The surface covered by the binder is a largely hydrophobic helix face, interrupted by an acidic side chain and bordered by a second helix, a few strands and a positively charged tail. It belongs to a TauD/TfdA-like domain-containing protein from Gammaproteobacteria, and the binder is a nanobody of 122 residues. All structures and binding outcomes here are computed predictions, not measurements.

The target sequence is: MLFSAYTEESLSGIGHVVQDIEQVNKYTDGLRERISGLFKSAESRFGVSFSVPSGSYFQIEGPFGLVRANLVYANEGNGTFGRVVLRKHTLDEQGREAWPEIWAFRILKDGDILMGDNGPRLHNSGNTPDEHRNVATQPLVESIVLSAMKPR

The starting nanobody is: QVQLQESGGGLVQAGGSLRLSCAASGNTDSIDVMGWYRQAPGKEREFVASIFWNGFTLYADSVKGRFTISRDNAKNTVYLQMNSLKPEDTAVYYCAVIKLSSEGGATLNLYWGQGTQVTVSS

A model of the two together, with the target as the first chain:
């Protein structure tokens, strides 16, 4: 029996995935900290609390209810990226807890953010000019709140 | 597509007031979020204020209590009332709009205006 676990494609694919995850991870804590800071510093008629429960990327709660964000890694032909999946706590027709996906955004290996899977690209990396960093984070926070308040 | 045109910028003395407007045109059905950002020379663009379709508002700490954002949904226009202006408020002010696409998947679109200059003299 012959194994091809070390073929050029399989070895190259594994190495690129690990490298991409490491690049994405350079931005994940900083992004979360900015998101937290914008929720804490923003004046709002609607209170929104922010926390980081164990095993989650973050959680928010407000008049819209409870939303939990989880970070996973996914791969497409252009490499591996972080995908933050937002799920909203609700009850199904039988009164049981449910967590439907309401939205997602991506953290790319260059630090940029993709709002949705196909949405606008926002510059939030150390490789972009400093003049764009705060701009990239605030539209994302607004989109997170929008997704929680306006179901698809 | 959505086009944004800011107006109302100008020169004003410290302590004065200005009101900015941003009119959206084009495919303007159901604009979800409208907001203002600003960029001073040599600095990064920063958030100022935003307002959602349902009246929910966000303000940067630096403008809290001095600036008021409002919108007229019938005119697809967002306003920024700026009071007690300081020289530190000098910047180009940009309008921004977030709109959900009606196509499947609820794609978000982000649009920017060209900016209007606000100069606050001491």
């Amino acid at each position: 029996m012959l194994f091809s676990a070390y073929t050029e494609e399989s070895l190259s694919g594994i190495g690129h995935v690990v490298q991409d995850i490491e690049q994405v991870n350079k931005y994940t804590d900083g992004l979360r900290e900015r998101i937290s800071g914008l929720f804490k510093s923003a004046e709002s008629r609607f209170g929104v609390s922010f926390s980081v429960p164990s095993g989650s990327y973050f959680q928010i709660e407000g008049p819209f209810g409870l939303v939990r964000a989880n970070l996973v890694y996914a791969n497409e032909g252009n490499g591996t990226f972080g995908r933050v999946v937002l799920r909203k706590h609700t009850l199904d027709e039988q009164g049981r807890e449910a967590w439907p996906e309401i939205w997602a955004f991506r953290i790319l290996k260059d630090g940029d953010i993709l709002m949705g899977d196909n949405g606008p690209r926002l510059h939030n990396s150390g490789n972009t000019p400093d003049e764009h960093r705060n701009v990239a984070t605030q539209p994302l926070v607004e989109s997170i709140v929008l997704s929680a308040m306006k179901p698809r | 597509q959505v086009q944004l045109q800011e107006s109302g910028g100008g020169l004003v003395q410290a302590g004065g007031s200005l009101r900015l407007s941003c009119a959206a045109s084009g495919n303007t059905d159901s604009i979800d979020v409208m907001g203002w950002y600003r960029q001073a020379p040599g600095k990064e663009r920063e958030f100022v204020a935003s307002i959602f379709w349902n009246g929910f508002t966000l303000y940067a700490d630096s403008v809290k209590g001095r600036f008021t954002i409002s919108r007229d949904n019938a005119k697809n226009t967002v306003y920024l009332q700026m009071n007690s202006l300081k020289p530190e408020d000098t910047a180009v002010y940009y309008c921004a709009v977030i709109k959900l696409s009606s196509e499947g998947g609820a794609t978000l679109n982000l649009y920017w205006g060209q900016g209007t200059q606000v100069t606050v003299s001491s």

Numbering runs sequentially along each chain and follows no antibody scheme. At the start, the nanobody's framework residues Y37 and F47 lie against the main target helix around Q138. Its CDR1 and CDR2 loops cover the stretch from target E142 to K150, while CDR3 reaches across to target W103, M115 and P120. Each step mutates the best design so far and is compared with it.

The first step combines D32->S and V33->S in CDR1 with S50->R and L58->T in CDR2, and is predicted to be strongly destabilizing for binding. Originally, binder D32 forms a salt bridge with target K150 and S50 hydrogen-bonds to target E142, while V33 and L58 only graze the surface. Arginine might seem a natural partner for a glutamate, but it needs far more room than serine. The variant has no reliable bound position, and the loss cannot be assigned to any one mutation.

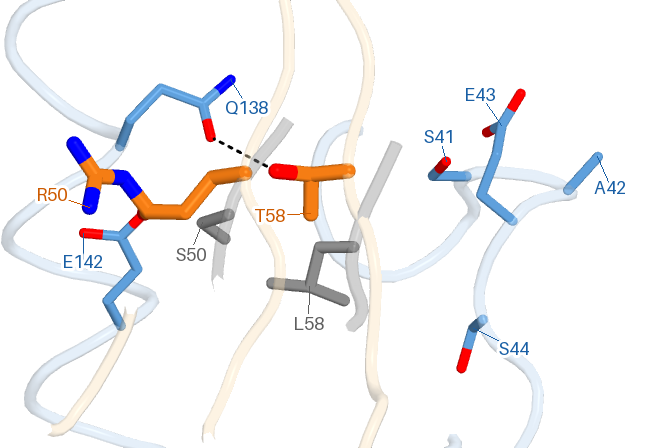
Binder mutations L58->T and S50->R near target A42, Q138 and E142, with old side chains in gray, new ones in orange and target residues in blue. Each close-up shows one of several predicted models, with close polar atoms joined by dashes; the discussion ignores those that don't recur across predictions.

Next, W53->I in CDR2 makes the predicted interaction much weaker. The tryptophan lies across target L146, M149 and K150, and with isoleucine the complex can no longer be modelled with confidence. Both residues are hydrophobic, so what is missed is probably the breadth of the flat ring, which can span several side chains at once.

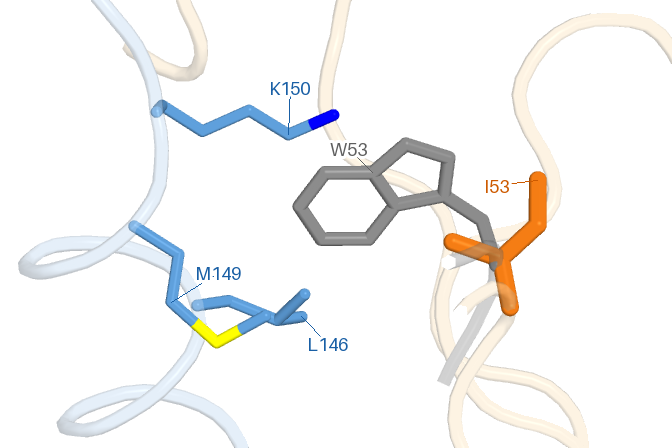
W53->I beside target L146, M149 and K150.

According to the prediction, the S50->M variant binds far worse than the best design so far, still the starting nanobody. Methionine cannot reproduce the serine's hydrogen bond to target E142, and no convincing complex emerges. Placing a longer, nonpolar side chain against a carboxylate plausibly crowds it and leaves it short of a polar partner.

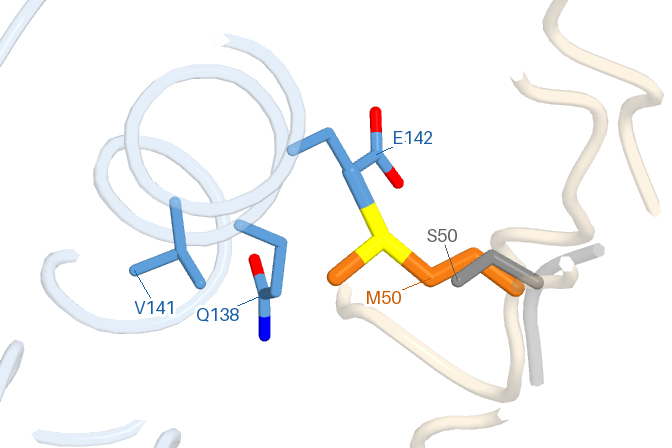
S50->M with target Q138, V141 and E142.

With L108->V in CDR3, predicted affinity is higher, and the mutation is carried forward. Leucine rests against target W103 and S143, whereas valine keeps W103 and lets go of S143. The contacts alone do not explain the gain, though a shorter side chain may let the loop settle more comfortably between strand and helix.

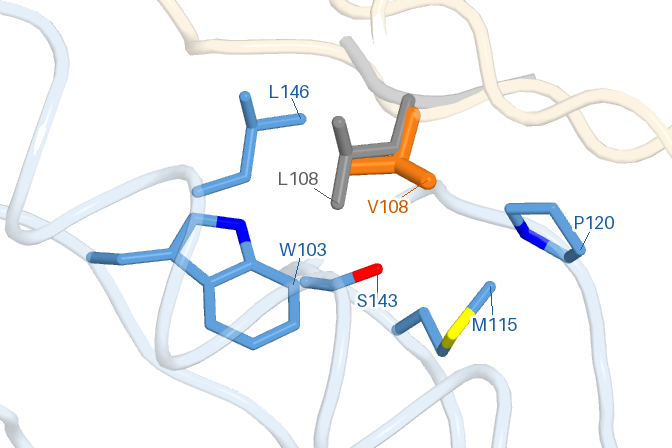
L108->V among target W103, M115, P120, S143 and L146.

Also in CDR3, S102->T is computed to be neutral for binding. The serine has no lasting contact, and threonine merely brushes target P151 and R152, while binder L100 picks up packing against target K150. An extra methyl group at the rim probably buries too little to matter, and the mutation is not kept.

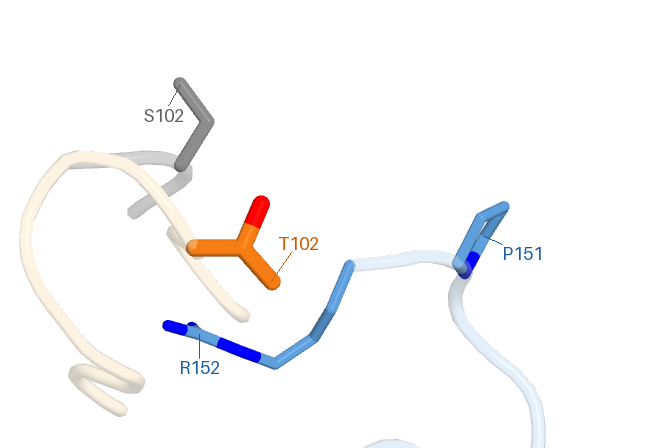
S102->T near target P151 and R152.

Relative to the best design so far, V33->H in CDR1 greatly weakens the modelled interaction. Valine only skims target E142, yet with histidine the nanobody finds no dependable placement. A light contact need not mean spare room: the larger, polar ring may not fit beside the helix, or may disturb the neighbouring loops.

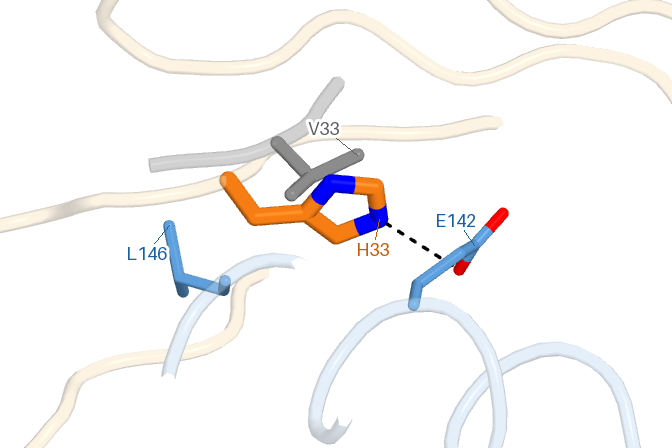
V33->H next to target E142 and L146.

The next step joins F56->L in CDR2 with K99->M, S102->T and A106->G in CDR3. This variant is predicted to bind better, and all four mutations are carried forward. Leucine 56 covers target F46 and M149 as phenylalanine did, and position 99 stays clear of the target. Binder T102 now packs against target K150, and G106 makes a backbone hydrogen bond to target W103, which alanine scarcely reached.

Elsewhere, binder V33 gains contact with target L146, F52 with M149, and L100 with S147. This suggests a closer overall fit, but no single mutation can take the credit, and S102->T alone made no clear difference.

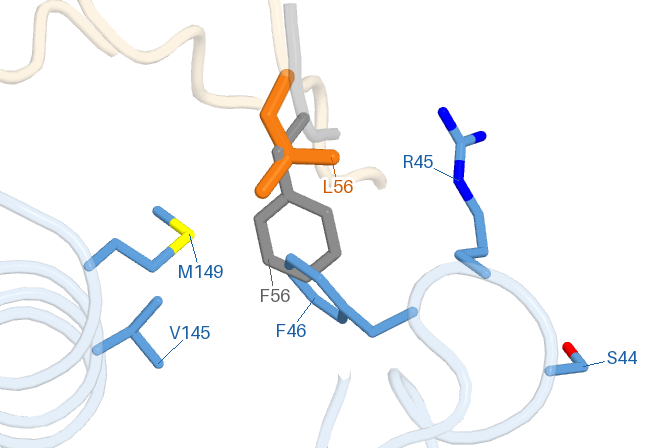
F56->L with target R45, F46, V145 and M149.

For S50->G, F52->N and L56->V in CDR2, together with I98->M in CDR3, predicted affinity is far lower. The variant gives up the hydroxyl that binds target E142 and the aromatic ring lying over target E142, V145, L146 and M149. It also shortens the side chain facing target F46 and replaces the one on P139. No credible complex is found, which fits so much lost packing but singles out no cause.

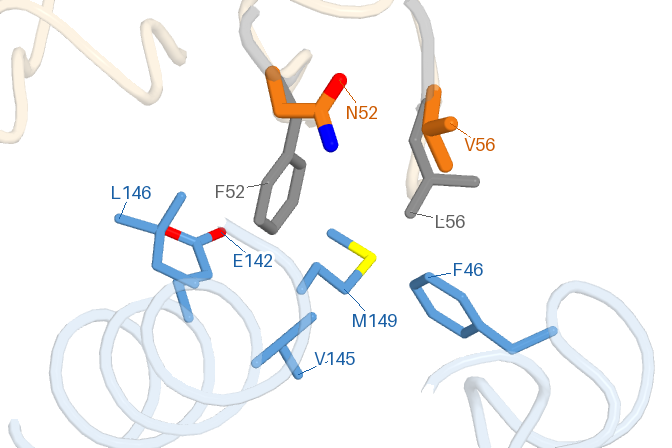
F52->N and L56->V laid onto the earlier design's pose, near target F46, E142, V145, L146 and M149.

N109->Y, in CDR3, comes out neutral for predicted binding and is left behind. Asparagine and tyrosine both just graze target P120. The ring finds no new surface, so this side chain probably points mostly away from the interface.

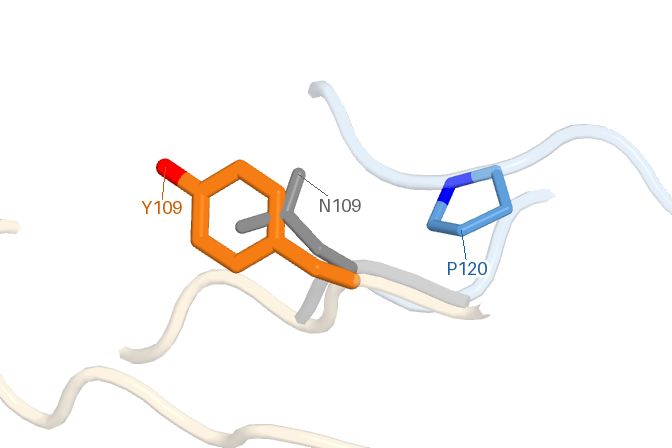
N109->Y near target P120.

Y59->L, at the end of CDR2, leaves the modelled interaction neither stronger nor weaker, and is also not kept. Neither side chain touches the target consistently. A hydrogen bond appears some distance away, between binder S30 and target K150, but brings no evident benefit.

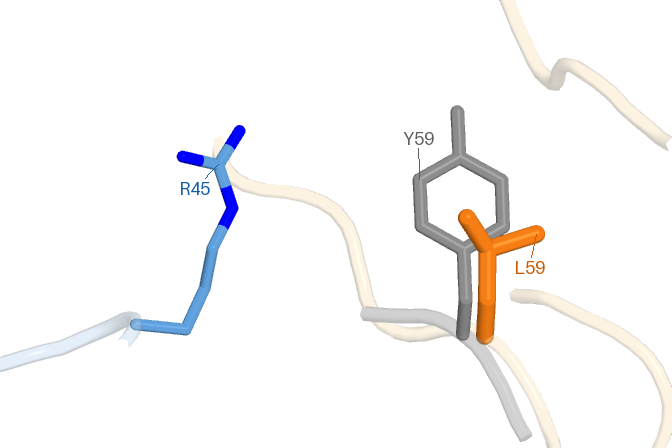
Y59->L with target R45.

The L100->W variant, in CDR3, is predicted to bind about as well as the best design so far, which therefore stands. Leucine packs against target L146 and S147, and its backbone hydrogen-bonds to target K150. Tryptophan extends the packing to target W103 and K150 but lacks that bond. Meanwhile binder L56 gains target R45, L56 and F52 both leave target M149, and D32 packs less against K150. The gains and losses appear to cancel.

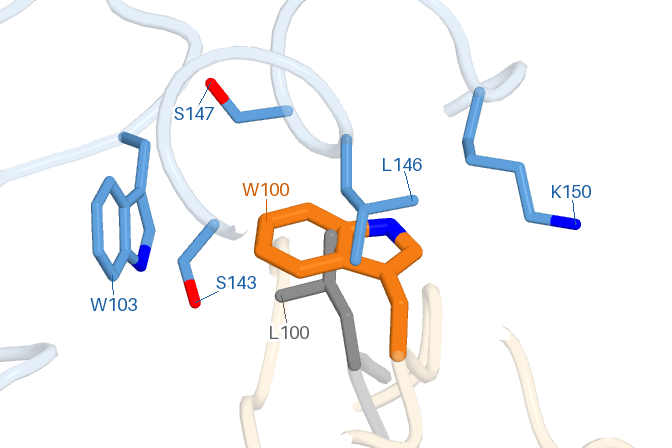
L100->W among target W103, S143, L146, S147 and K150.

With D32->S alone, predicted affinity is far lower. Serine still touches target L146, but the salt bridge and packing with target K150 disappear, and binder L56 slips off target M149. The complex remains recognizable, which makes the comparison informative: a negative charge that reaches K150 seems to be an important anchor. This mutation may also have contributed to the loss in the first step.

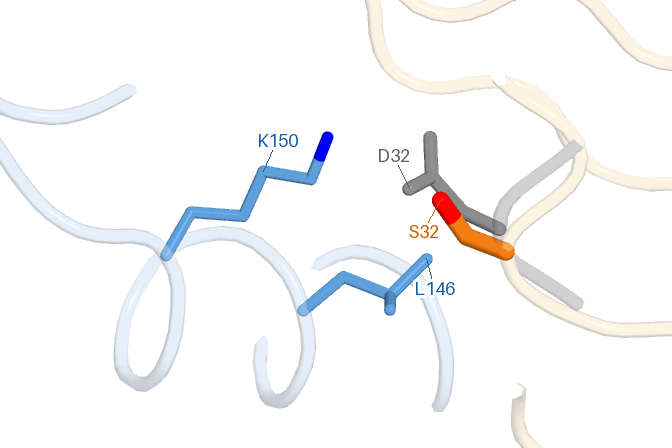
D32->S beside target L146 and K150.

Combining W53->I and T57->P in CDR2 with E103->K and V108->L in CDR3 is predicted to destabilize binding severely, leaving no trustworthy bound position. Binder T57 and E103 have no regular target contacts, although proline could distort a backbone regardless. W53 covers target L146, M149 and K150, and V108 now sits against target W103, M115 and P120. Earlier steps favored both over these same replacements, and W53->I alone could account for the result.

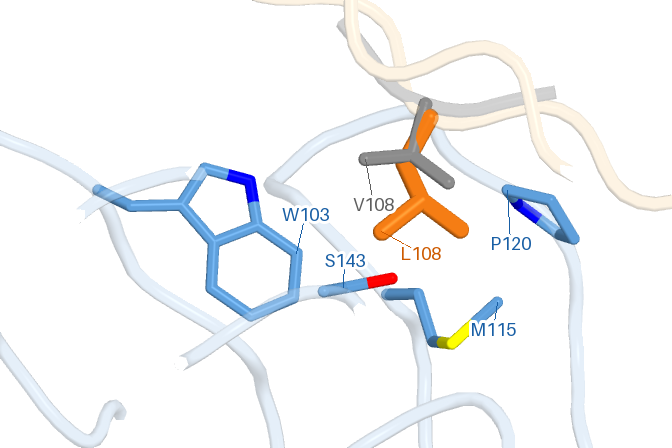
V108->L laid onto the earlier design's pose, with target W103, M115, P120 and S143.

Together, V33->I in CDR1, L58->G in CDR2, and I98->L and T102->S in CDR3 make the predicted interaction weaker. Position 33 shifts from target L146 to E142, glycine gives up the leucine's packing on target F46, and serine 102 loses target K150. Leucine 98 still meets target P139. Binder S50 gains a hydrogen bond to target R45, but F52 comes off target L146 and L110 off P139. Thinner hydrophobic packing is a likely explanation, though the mutations cannot be separated.

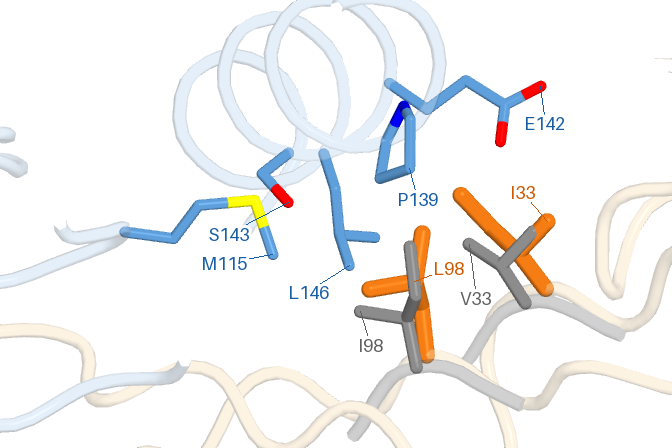
I98->L and V33->I near target P139, E142, S143 and L146.

According to the prediction, the L100->F variant binds better, and it becomes the best design so far. Phenylalanine packs against target W103, L146, S147 and K150, as tryptophan did, and the accompanying shifts at binder D32, F52 and L56 are the same. However, it preserves the leucine's backbone hydrogen bond to target K150. The smaller ring seems able to fill the space without pulling the backbone from its partner.

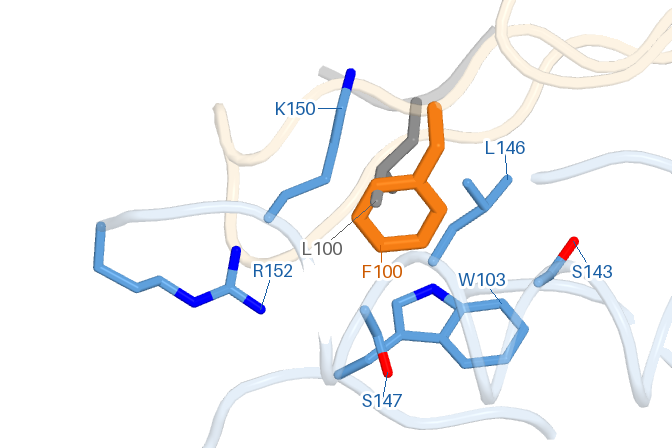
L100->F among target W103, L146, S147, K150 and R152.

With G105->D in CDR3, predicted affinity is lower. Glycine lightly touches target I102, W103 and A104, whereas aspartate makes no lasting contact. Binder F100 loses its hydrogen bond to target K150, T102 leaves target R152, and V108 leaves P120. New packing of binder F52 on target M149 and W53 on K150 does not compensate. Glycine probably allows a loop shape or close approach that aspartate disfavors.

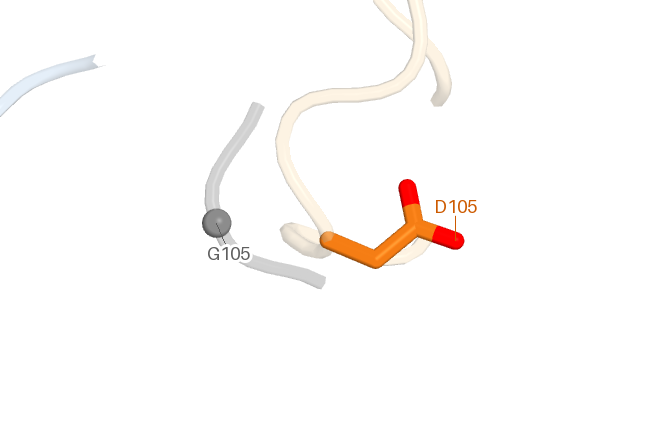
G105->D with the old binder laid onto the new pose, where no target residue is close enough to be drawn.

The combination of F52->Y and Y59->F in CDR2 with G106->L and V108->I in CDR3 is computed to be strongly destabilizing for binding. Tyrosine 52 keeps target F46 but trades E142 and L146 for V145 and M149. Isoleucine 108 keeps target W103 but trades P120 for S143, recalling the original leucine. Binder F59 and L106 form backbone hydrogen bonds to target R45 and W103 respectively, and L106 packs on target I102. Yet binder F100 loses its bond to target K150, T102 leaves R152, and L56 moves from R45 to M149. The loops seem to settle into a poorer arrangement, with no one mutation identifiable as the cause.

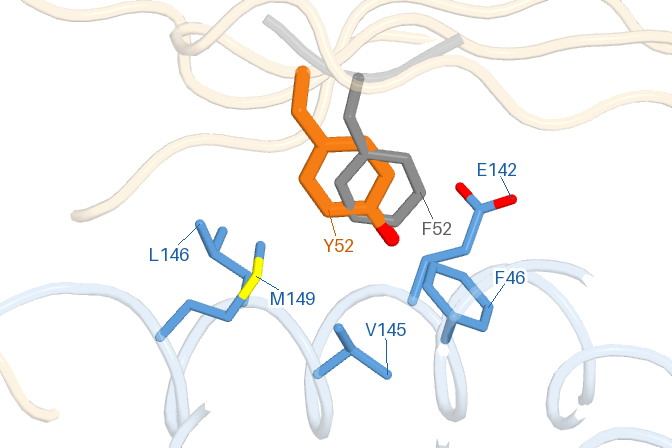
F52->Y with target F46, E142, V145, L146 and M149.

The best design overall therefore carries F56->L, K99->M, L100->F, S102->T, A106->G and L108->V. It is predicted to bind far better than the starting nanobody, with a confidently modelled interface.

Its sequence is: QVQLQESGGGLVQAGGSLRLSCAASGNTDSIDVMGWYRQAPGKEREFVASIFWNGLTLYADSVKGRFTISRDNAKNTVYLQMNSLKPEDTAVYYCAVIMFSTEGGGTVNLYWGQGTQVTVSS

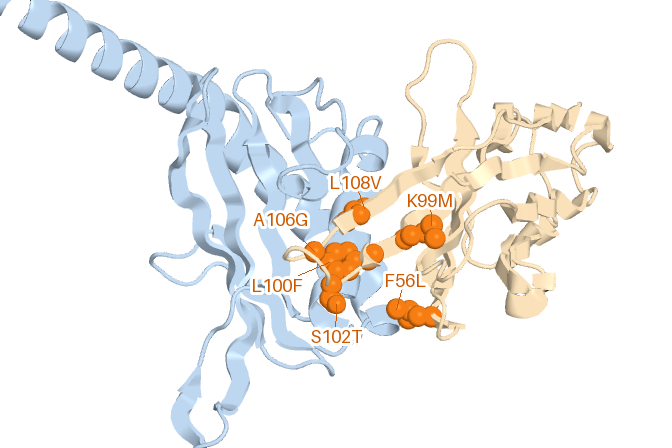
The whole final complex, with the target in pale blue, the binder in pale orange and side chains that differ from the start as orange spheres.

For this target, the predictions favor hydrophobic cover along the main helix, held by a few well-placed polar bonds. Target L146 is the hub, surrounded by binder D32, V33, F52, W53 and F100. The clearest preferences are an aspartate at 32 for target K150, a small hydroxyl-bearing residue at 50 for target E142, and a broad aromatic ring at 53. Phenylalanine at 100 reaches target W103 while keeping the backbone bond to K150, and compact valine suits 108. Binder L56 and L58 cover target F46, and Y37, I98 and L110 cover P139, though these are not tested individually.

The predictions argue against removing the charge at 32, shrinking 53, or putting bulky residues at 33 and 50. They also disfavor aspartate in place of the glycine at 105. Extra size brings no predicted gain with tryptophan at 100 or tyrosine at 109, and added packing looks most useful when it leaves the existing bonds to target K150 and E142 intact.